The target is a bacterial thioesterase domain-containing protein.

Target sequence: MKHTFEQKVYYSDTDAYGVVWHGSYLRWLEMGRVEYCEDLGLNLIELEKQDIVMPVTNMNIRYKASGRLNDIVVVDTWIRKITPVTVVFEQTIKNKDSGKLFIQAEFEVVAIRNNGSLHRRMPEVLKNAFEKVLSSCPV

Starting nanobody, numbered sequentially along the chain: QVQLVESGGGLVQAGGSLRLSCAASGFTSSYSTMAWYRQAPGKEREWVAAIFRSRGRKKYADSVKGRFTISRDNAKNTVYLQMNSLKPEDTAVYYCYVPDMDHYWGQGTQVTVSA

Predicted structure:
Amino acid sequence: MKHTFEQKVYYSDTDAYGVVWHGSYLRWLEMGRVEYCEDLGLNLIELEKQDIVMPVTNMNIRYKASGRLNDIVVVDTWIRKITPVTVVFEQTIKNKDSGKLFIQAEFEVVAIRNNGSLHRRMPEVLKNAFEKVLSSCPV
Amino acid sequence: QVQLVESGGGLVQAGGSLRLSCAASGFTSSYSTMAWYRQAPGKEREWVAAIFRSRGRKKYADSVKGRFTISRDNAKNTVYLQMNSLKPEDTAVYYCYVPDMDHYWGQGTQVTVSA
Repeated sequence: MKHTFEQKVYYSDTDAYGVVWHGSYLRWLEMGRVEYCEDLGLNLIELEKQDIVMPVTNMNIRYKASGRLNDIVVVDTWIRKITPVTVVFEQTIKNKDSGKLFIQAEFEVVAIRNNGSLHRRMPEVLKNAFEKVLSSCPV
Repeated sequence: QVQLVESGGGLVQAGGSLRLSCAASGFTSSYSTMAWYRQAPGKEREWVAAIFRSRGRKKYADSVKGRFTISRDNAKNTVYLQMNSLKPEDTAVYYCYVPDMDHYWGQGTQVTVSA
């Protein structure tokens, strides 16, 4: 299953070089991952109450090309793989009109307890939500 | 207590239309992702359509694209499935589903499409 949203580039998203500041992409990528999880019924507040938090532990971001003021970008998010302890998200950001690739990214996310200790196995609530995605069922 | 109640099923001739409704109650959020599944006799339950929590995005199974439309009335916390150009192979029990922390299913409503 793929999550997709569009984002217009505003003045506050650009830097002194007249292009999208590299940090603006990170905010849009986070929005994609959060909305992906929420679309699967994962409520971050309820997860925290169940002693589950999901920090990013590794990110790999390739900046392929620069976006500019007034571009409309398309942010795509999907799960690349699930291991017993991690979820790996893959994301792209492209120009809506041309299809030009701006960003290729991977984010490794783990489930930990509120006190910071690792869950030995992915909690069942997360496993159940993400397994449907891998079976080609969008929800 | 969370409840999903489907309605609108029935018998219809091929080429006809039906509108299914799924009323949801007891949820803490009125903007949950909601989906329709169906199960024909002797077959596994299959996904039909979804309307997502985020941005009101919609997706359809290939077998129903262009014939079925999912929609949501957030004020009534109700999801609809408009089924047009119905075929005998659309005959099934249709289930409403909400992918929440506990994964909720409705009781189902029968749709029968006669040749």

All structures and binding outcomes here are predictions drawn from modelled interfaces, not measurements.

## Variant 1: R53A+K58T

After R53A+K58T, predicted binding moves downward relative to the starting design, the first reference. Binder R53 lies against target E38 and forms a salt bridge with it, whereas alanine keeps only the backbone hydrogen bond to target D39. Binder position 58 makes no stable contact in either form, so the lost charge pair is the likelier cause in this setting.

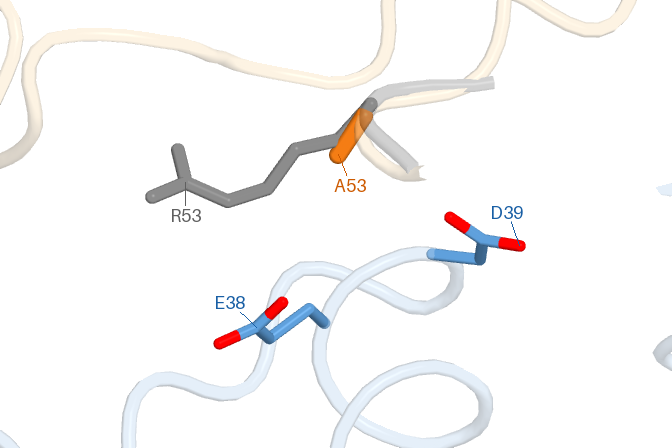
R53A, with the old side chain in gray, the new one in orange and target E38 and D39 in blue. Throughout, dashed lines are the polar contacts of just the one model drawn; the text goes by what most predictions agree on, which may be fewer bonds.

## Variant 2: R53A+P99R

With R53A+P99R on the binder, predicted affinity decreases sharply relative to the reference. Binder P99 rests on target L40 before the swap, but the variant cannot be placed reliably. Without new contacts to compare, the size of the loss is unexplained.

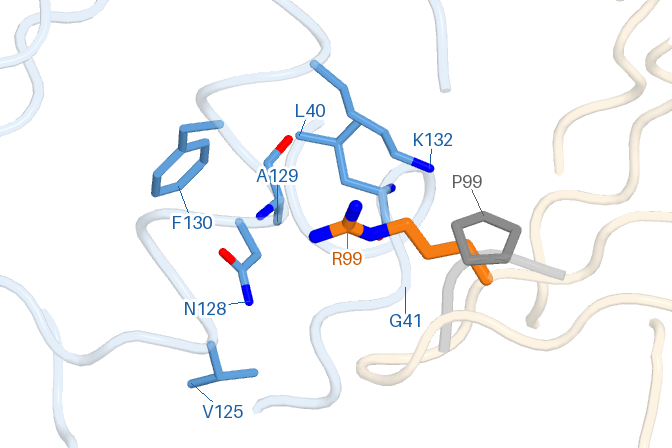
P99R overlaid on the reference pose, near target L40, G41, V125 and K132.

## Variant 3: F52Y+R53A+R55G+D100Y

The F52Y+R53A+R55G+D100Y form is predicted to perform worse than the reference. The binder shifts, with its Y52 hydrogen bonding to target D39 and its Y100 to target E46. However, the salt bridges from binder R53 and R55 to target E38 and E35 disappear. The new bonds may not repay the loss of two positive charges facing an acidic helix.

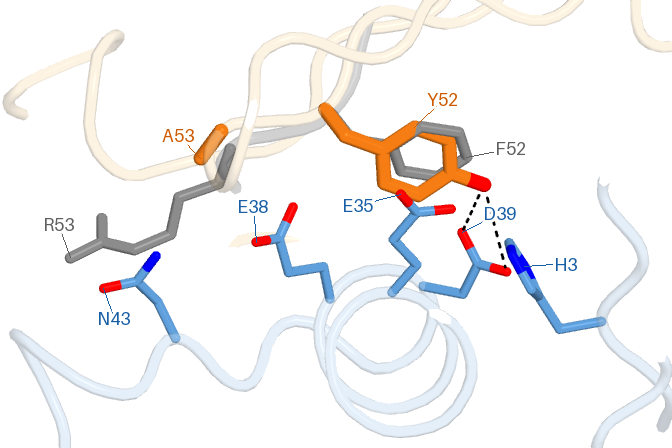
F52Y and R53A near target H3, E35, E38 and D39, with the old binder overlaid on the new pose.

## Variant 4: F52Y+H103D

Upon F52Y+H103D, the complex is expected to form more readily, and this variant becomes the reference. Binder Y52 keeps the phenylalanine's contacts with target M1, D39 and V139 and adds a hydrogen bond to the backbone of target P138. Binder H103 only grazes target N128 and K132, whereas the negatively charged aspartate forms a salt bridge with that lysine. Elsewhere, binder T28 gains contacts with target N43 and E46. Either swap could supply the improvement.

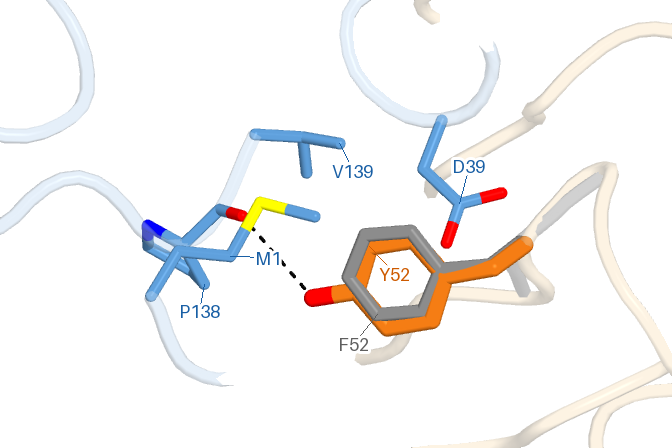
F52Y among target M1, D39, P138 and V139.

## Variant 5: R53Y+R55P

The modelled interaction of the R53Y+R55P variant loses much strength against the reference, and no dependable pose emerges. The swaps remove the arginines that pair with target E38 and E35. Proline also restricts the backbone and might distort the binder's CDR2 loop.

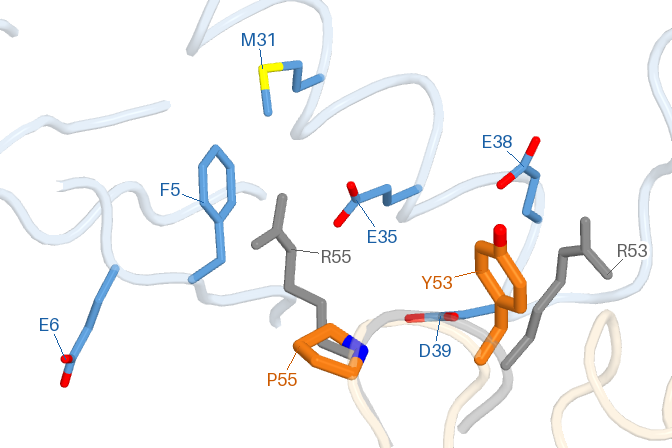
R53Y+R55P overlaid on the reference pose, near target F5, E35, E38 and D39.

## Variant 6: Y52I+D100V

Following Y52I+D100V, the target is predicted to be bound far worse than by the reference, in an uncertain orientation. Binder D100 has little contact to lose, while binder Y52 touches target M1, D39 and V139 and bonds to the backbone of target P138. Isoleucine lacks both ring and hydroxyl, making Y52I the stronger suspect.

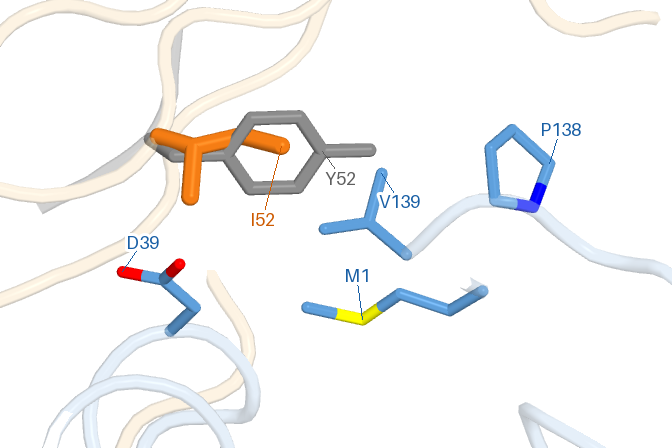
Y52I overlaid on the reference pose, near target M1, D39, P138 and V139.

## Variant 7: Y52F+D103M

After Y52F+D103M, computed binding moves steeply downward from the reference. Binder F52 preserves the ring's packing but cannot hydrogen bond to target P138, and neutral binder M103 gives up the salt bridge to target K132. Binder T28 also loses contacts with target N43 and E46. The result suggests that nonpolar side chains cannot replace this pair of polar links.

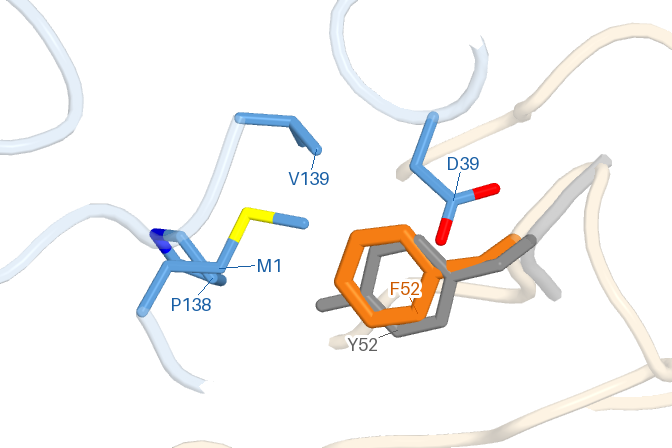
Y52F among target M1, D39, P138 and V139.

## Variant 8: S29Q+A35I+R55N+D103W

With S29Q+A35I+R55N+D103W, predicted affinity falls far below that of the reference, and the complex has no reliable model. Binder S29 and A35 make only marginal contacts beforehand, but binder R55 and D103 pair with target E35 and K132. Removing both charges is a plausible cause, although the added bulk could also matter.

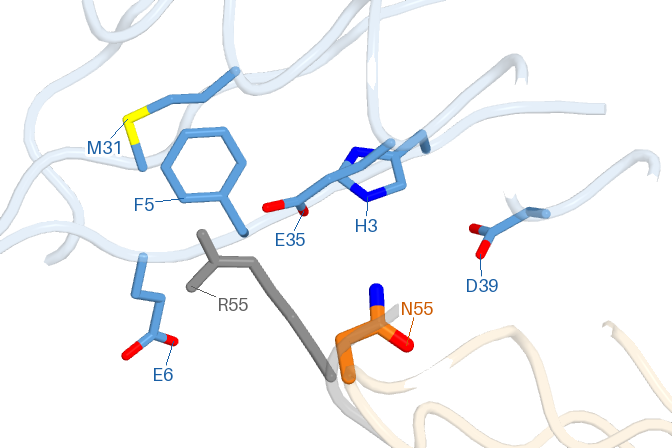
R55N overlaid on the reference pose, near target F5, M31, E35 and D39.

## Variant 9: A50G+Y52I

The A50G+Y52I form performs far worse than the reference in the prediction, with no settled pose. Binder A50 only brushes target V139 before the swap. A second large loss involving Y52I supports a preference for an aromatic ring at binder position 52, though glycine may also loosen the loop.

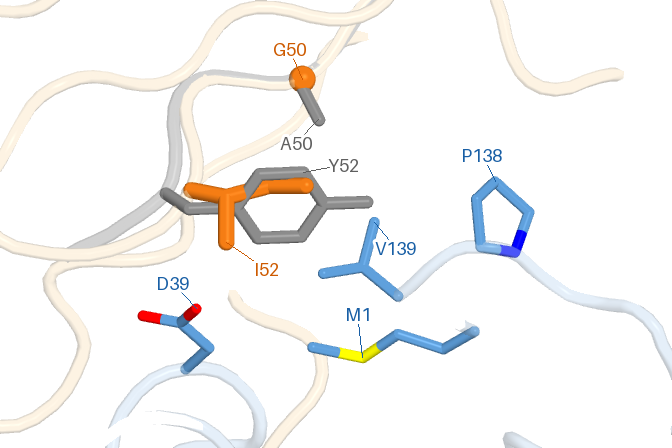
A50G+Y52I overlaid on the reference pose, near target M1, D39, P138 and V139.

## Variant 10: S54Y+M101F

Upon S54Y+M101F, the complex is predicted to form much less readily, and its geometry is uncertain. In the reference, binder S54 hydrogen bonds to target H3 and D39, while binder M101 fits among target L42, N43, E46, L47 and V125. Rigid rings may crowd sites that suit a small serine and a flexible methionine.

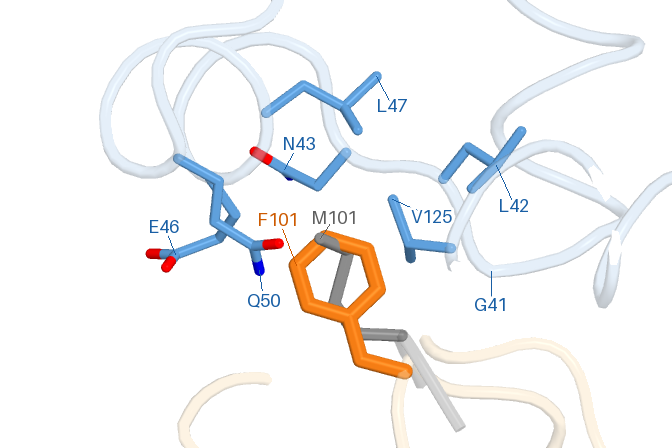
M101F near target L42, N43, E46, L47 and V125.

## Variant 11: T28S+R55S+P99Y+D100F

The computed interaction of the T28S+R55S+P99Y+D100F variant is much weaker than that of the reference. Binder Y99 reaches target N128, A129 and K132, and binder F100 meets target N43. However, neither new serine holds a stable contact, so the salt bridge to target E35 is gone, and binder Y52 loses its packing against target D39 and V139. These losses appear to outweigh the new aromatic contacts.

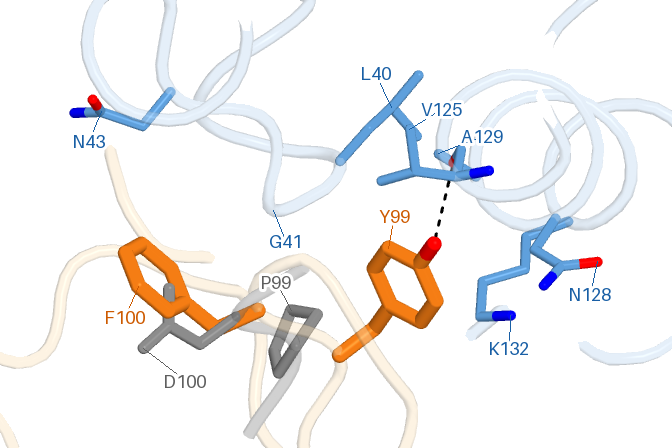
P99Y and D100F near target G41, N43, V125, N128, A129 and K132.

## Variant 12: Y31L+D100F

Following Y31L+D100F, the target is expected to be bound better than by the reference, and both swaps are carried forward. Binder D100 merely skims target G41, whereas phenylalanine lies against target N43 and E46. Replacing a negative charge near a glutamate with a broad packing surface probably helps, even though binder T28 loses contacts with the same two residues. Binder position 31 has no lasting contact in either form, but an indirect contribution remains possible.

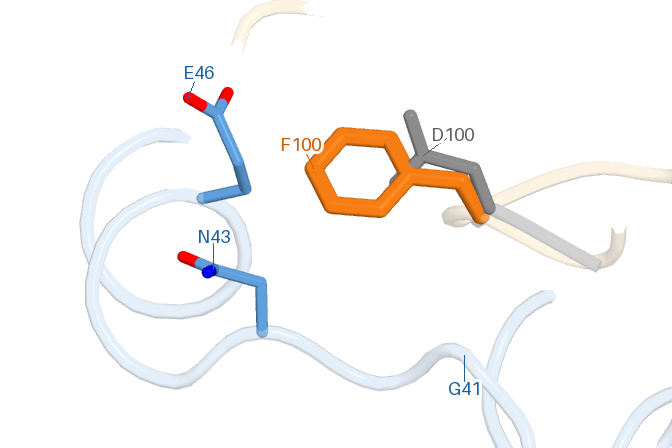
D100F beside target G41, N43 and E46.

## Variant 13: S32G+R53A+P99A+M101L

After S32G+R53A+P99A+M101L, modelled binding moves downward from the new reference. Binder A53 still touches target E38 but has no charge to pair with it, and binder A99 scarcely reaches target L40. Binder L101 keeps the backbone hydrogen bond to target G41 and touches target V125, but loses target L42 and N43. Several small losses may add up.

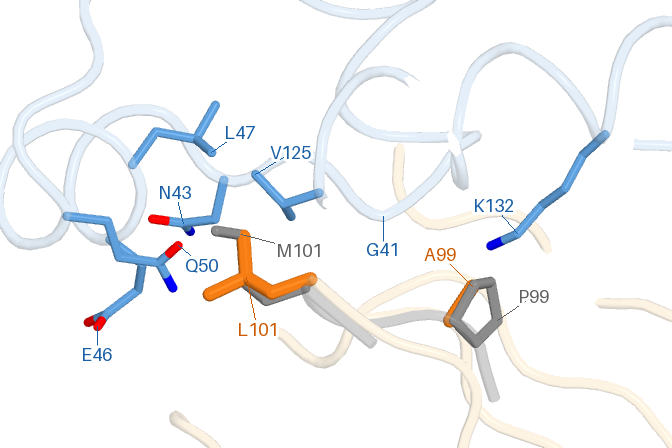
M101L and P99A near target G41, E46, L47, V125 and K132.

## Variant 14: K59F+D103G

With K59F+D103G on the binder, predicted affinity decreases greatly relative to the reference. Binder F59 gains packing against target P138, but glycine at binder position 103 abolishes the salt bridge to target K132. As in variants 7 and 8, removing this aspartate accompanies a large drop, which points to the charge pair without isolating it.

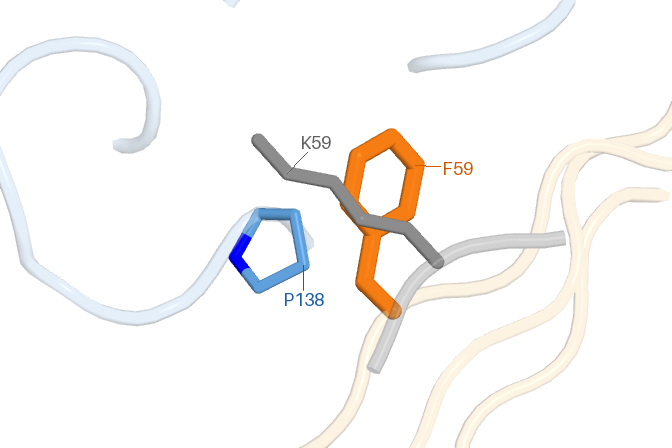
K59F beside target P138.

## Variant 15: R53M+R57L

The R53M+R57L form is computed to perform worse than the reference. Binder M53 retains packing against target E38 without the salt bridge. Binder L57 loses both the arginine's contact with target H3 and its salt bridge to target D39. Hydrophobic side chains seem to offer this acidic patch little in exchange.

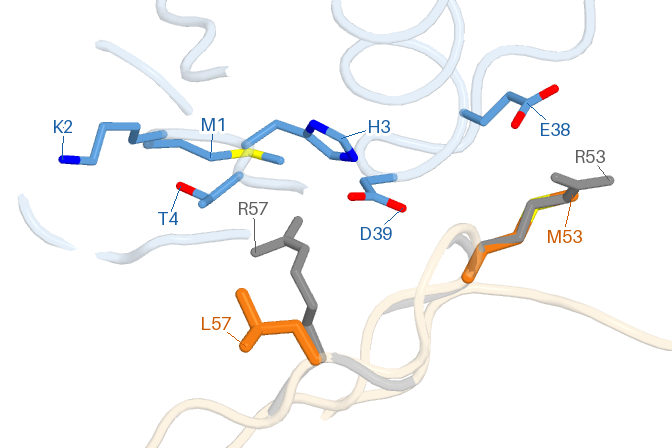
R53M+R57L near target H3, E38 and D39.

## Variant 16: T33P+R53A+P99R+D102G

Upon T33P+R53A+P99R+D102G, the complex is predicted to form more readily, and this variant becomes the reference. Binder P33 gives up the threonine's hydrogen bond to the backbone of target D39 but nestles against target E38, D39, G41 and V139. Binder R99 now bonds to that backbone and lies along target L40, K132 and V139. Binder A53 loses the salt bridge to target E38, and binder position 102 remains without stable contact.

R53A+P99R fares badly in variant 2, so context evidently matters. Proline at binder position 33 may free the target backbone for the arginine, but D102G and the previously retained swaps could also contribute.

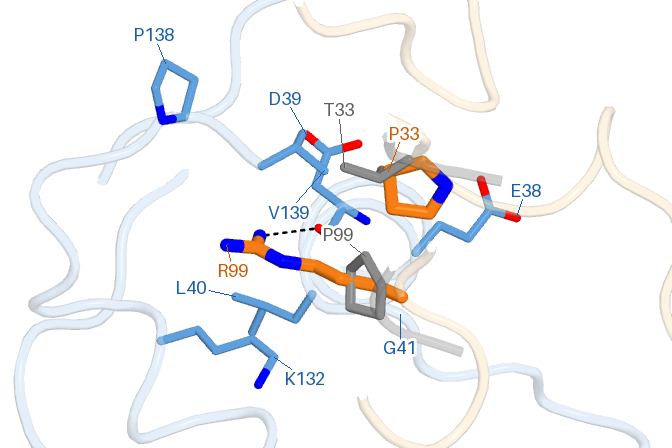
P99R and T33P among target E38, D39, L40, G41, K132 and V139.

## Variant 17: P33I+A35S+R55Y+M101R

The predicted interaction of the P33I+A35S+R55Y+M101R variant loses strength against the reference. The binder shifts, and its I33, S35 and Y37 no longer lie against target V139. Binder Y55 touches target M31, V34 and E35 but forms no salt bridge. Binder R101 leaves the methionine's site around target L42, L47 and V125, which probably disfavors a charge. New contacts from binder L31 to target N43, I45 and E46 apparently do not compensate.

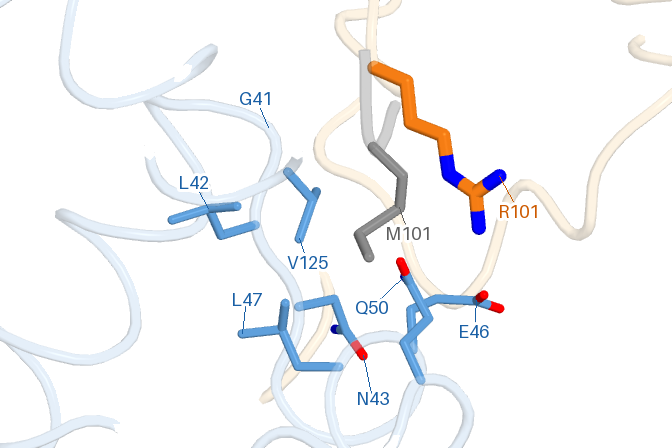
M101R near target L42, E46, L47, Q50 and V125.

## Variant 18: R57T+M101V

Following R57T+M101V, the target is expected to be bound far worse than by the reference. Binder T57 loses the salt bridge to target D39. Binder V101 keeps the backbone bond to target G41 but no longer reaches target L42, N43 or L47. Both side chains seem too short for their sites, and their effects cannot be separated.

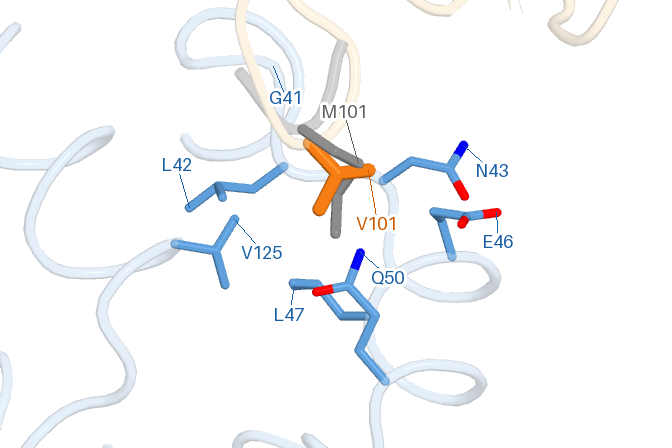
M101V near target G41, L42, N43, E46, L47 and V125.

## Final design and target preferences

Variant 16 is the best design overall, with predicted binding far better than that of the starting nanobody. It carries Y31L+T33P+F52Y+R53A+P99R+D100F+D102G+H103D.

Final sequence: QVQLVESGGGLVQAGGSLRLSCAASGFTSSLSPMAWYRQAPGKEREWVAAIYASRGRKKYADSVKGRFTISRDNAKNTVYLQMNSLKPEDTAVYYCYVRFMGDYWGQGTQVTVSA

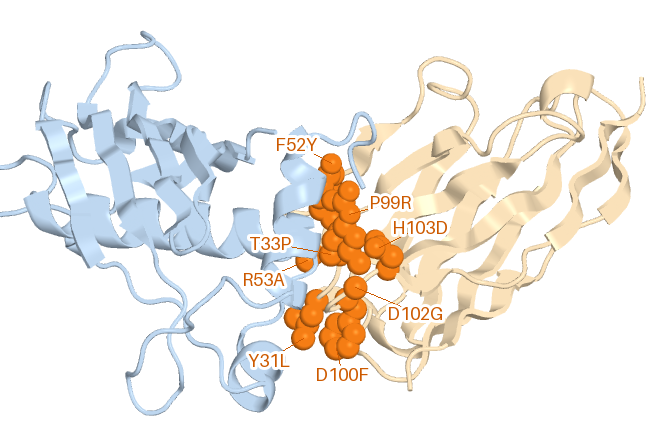
The whole final complex, with the target in pale blue, the binder in pale orange and side chains that differ from the start as orange spheres.

Because every variant combines swaps, preferences at single positions are inferences. The predictions favor complementary charges: arginines at binder positions 55 and 57 for target E35 and D39, and aspartate at binder position 103 for target K132. They also favor an aromatic ring, preferably tyrosine, at binder position 52, phenylalanine at 100 against target N43 and E46, and a long, flexible methionine at 101 reaching target L42, L47 and V125. Binder P33 and R99 are favored together around target D39 and V139, a setting in which binder R53 can be spared. The binder's unchanged framework residues Y37 and W47 hold the target's C-terminal tail.

The predictions argue against removing the three retained salt bridges, placing isoleucine at binder position 52, or exchanging binder M101 for a branched, aromatic or charged residue. A small polar side chain also appears safer than a ring at binder position 54. Added packing is favored mainly where those charge pairs and the methionine's fit survive.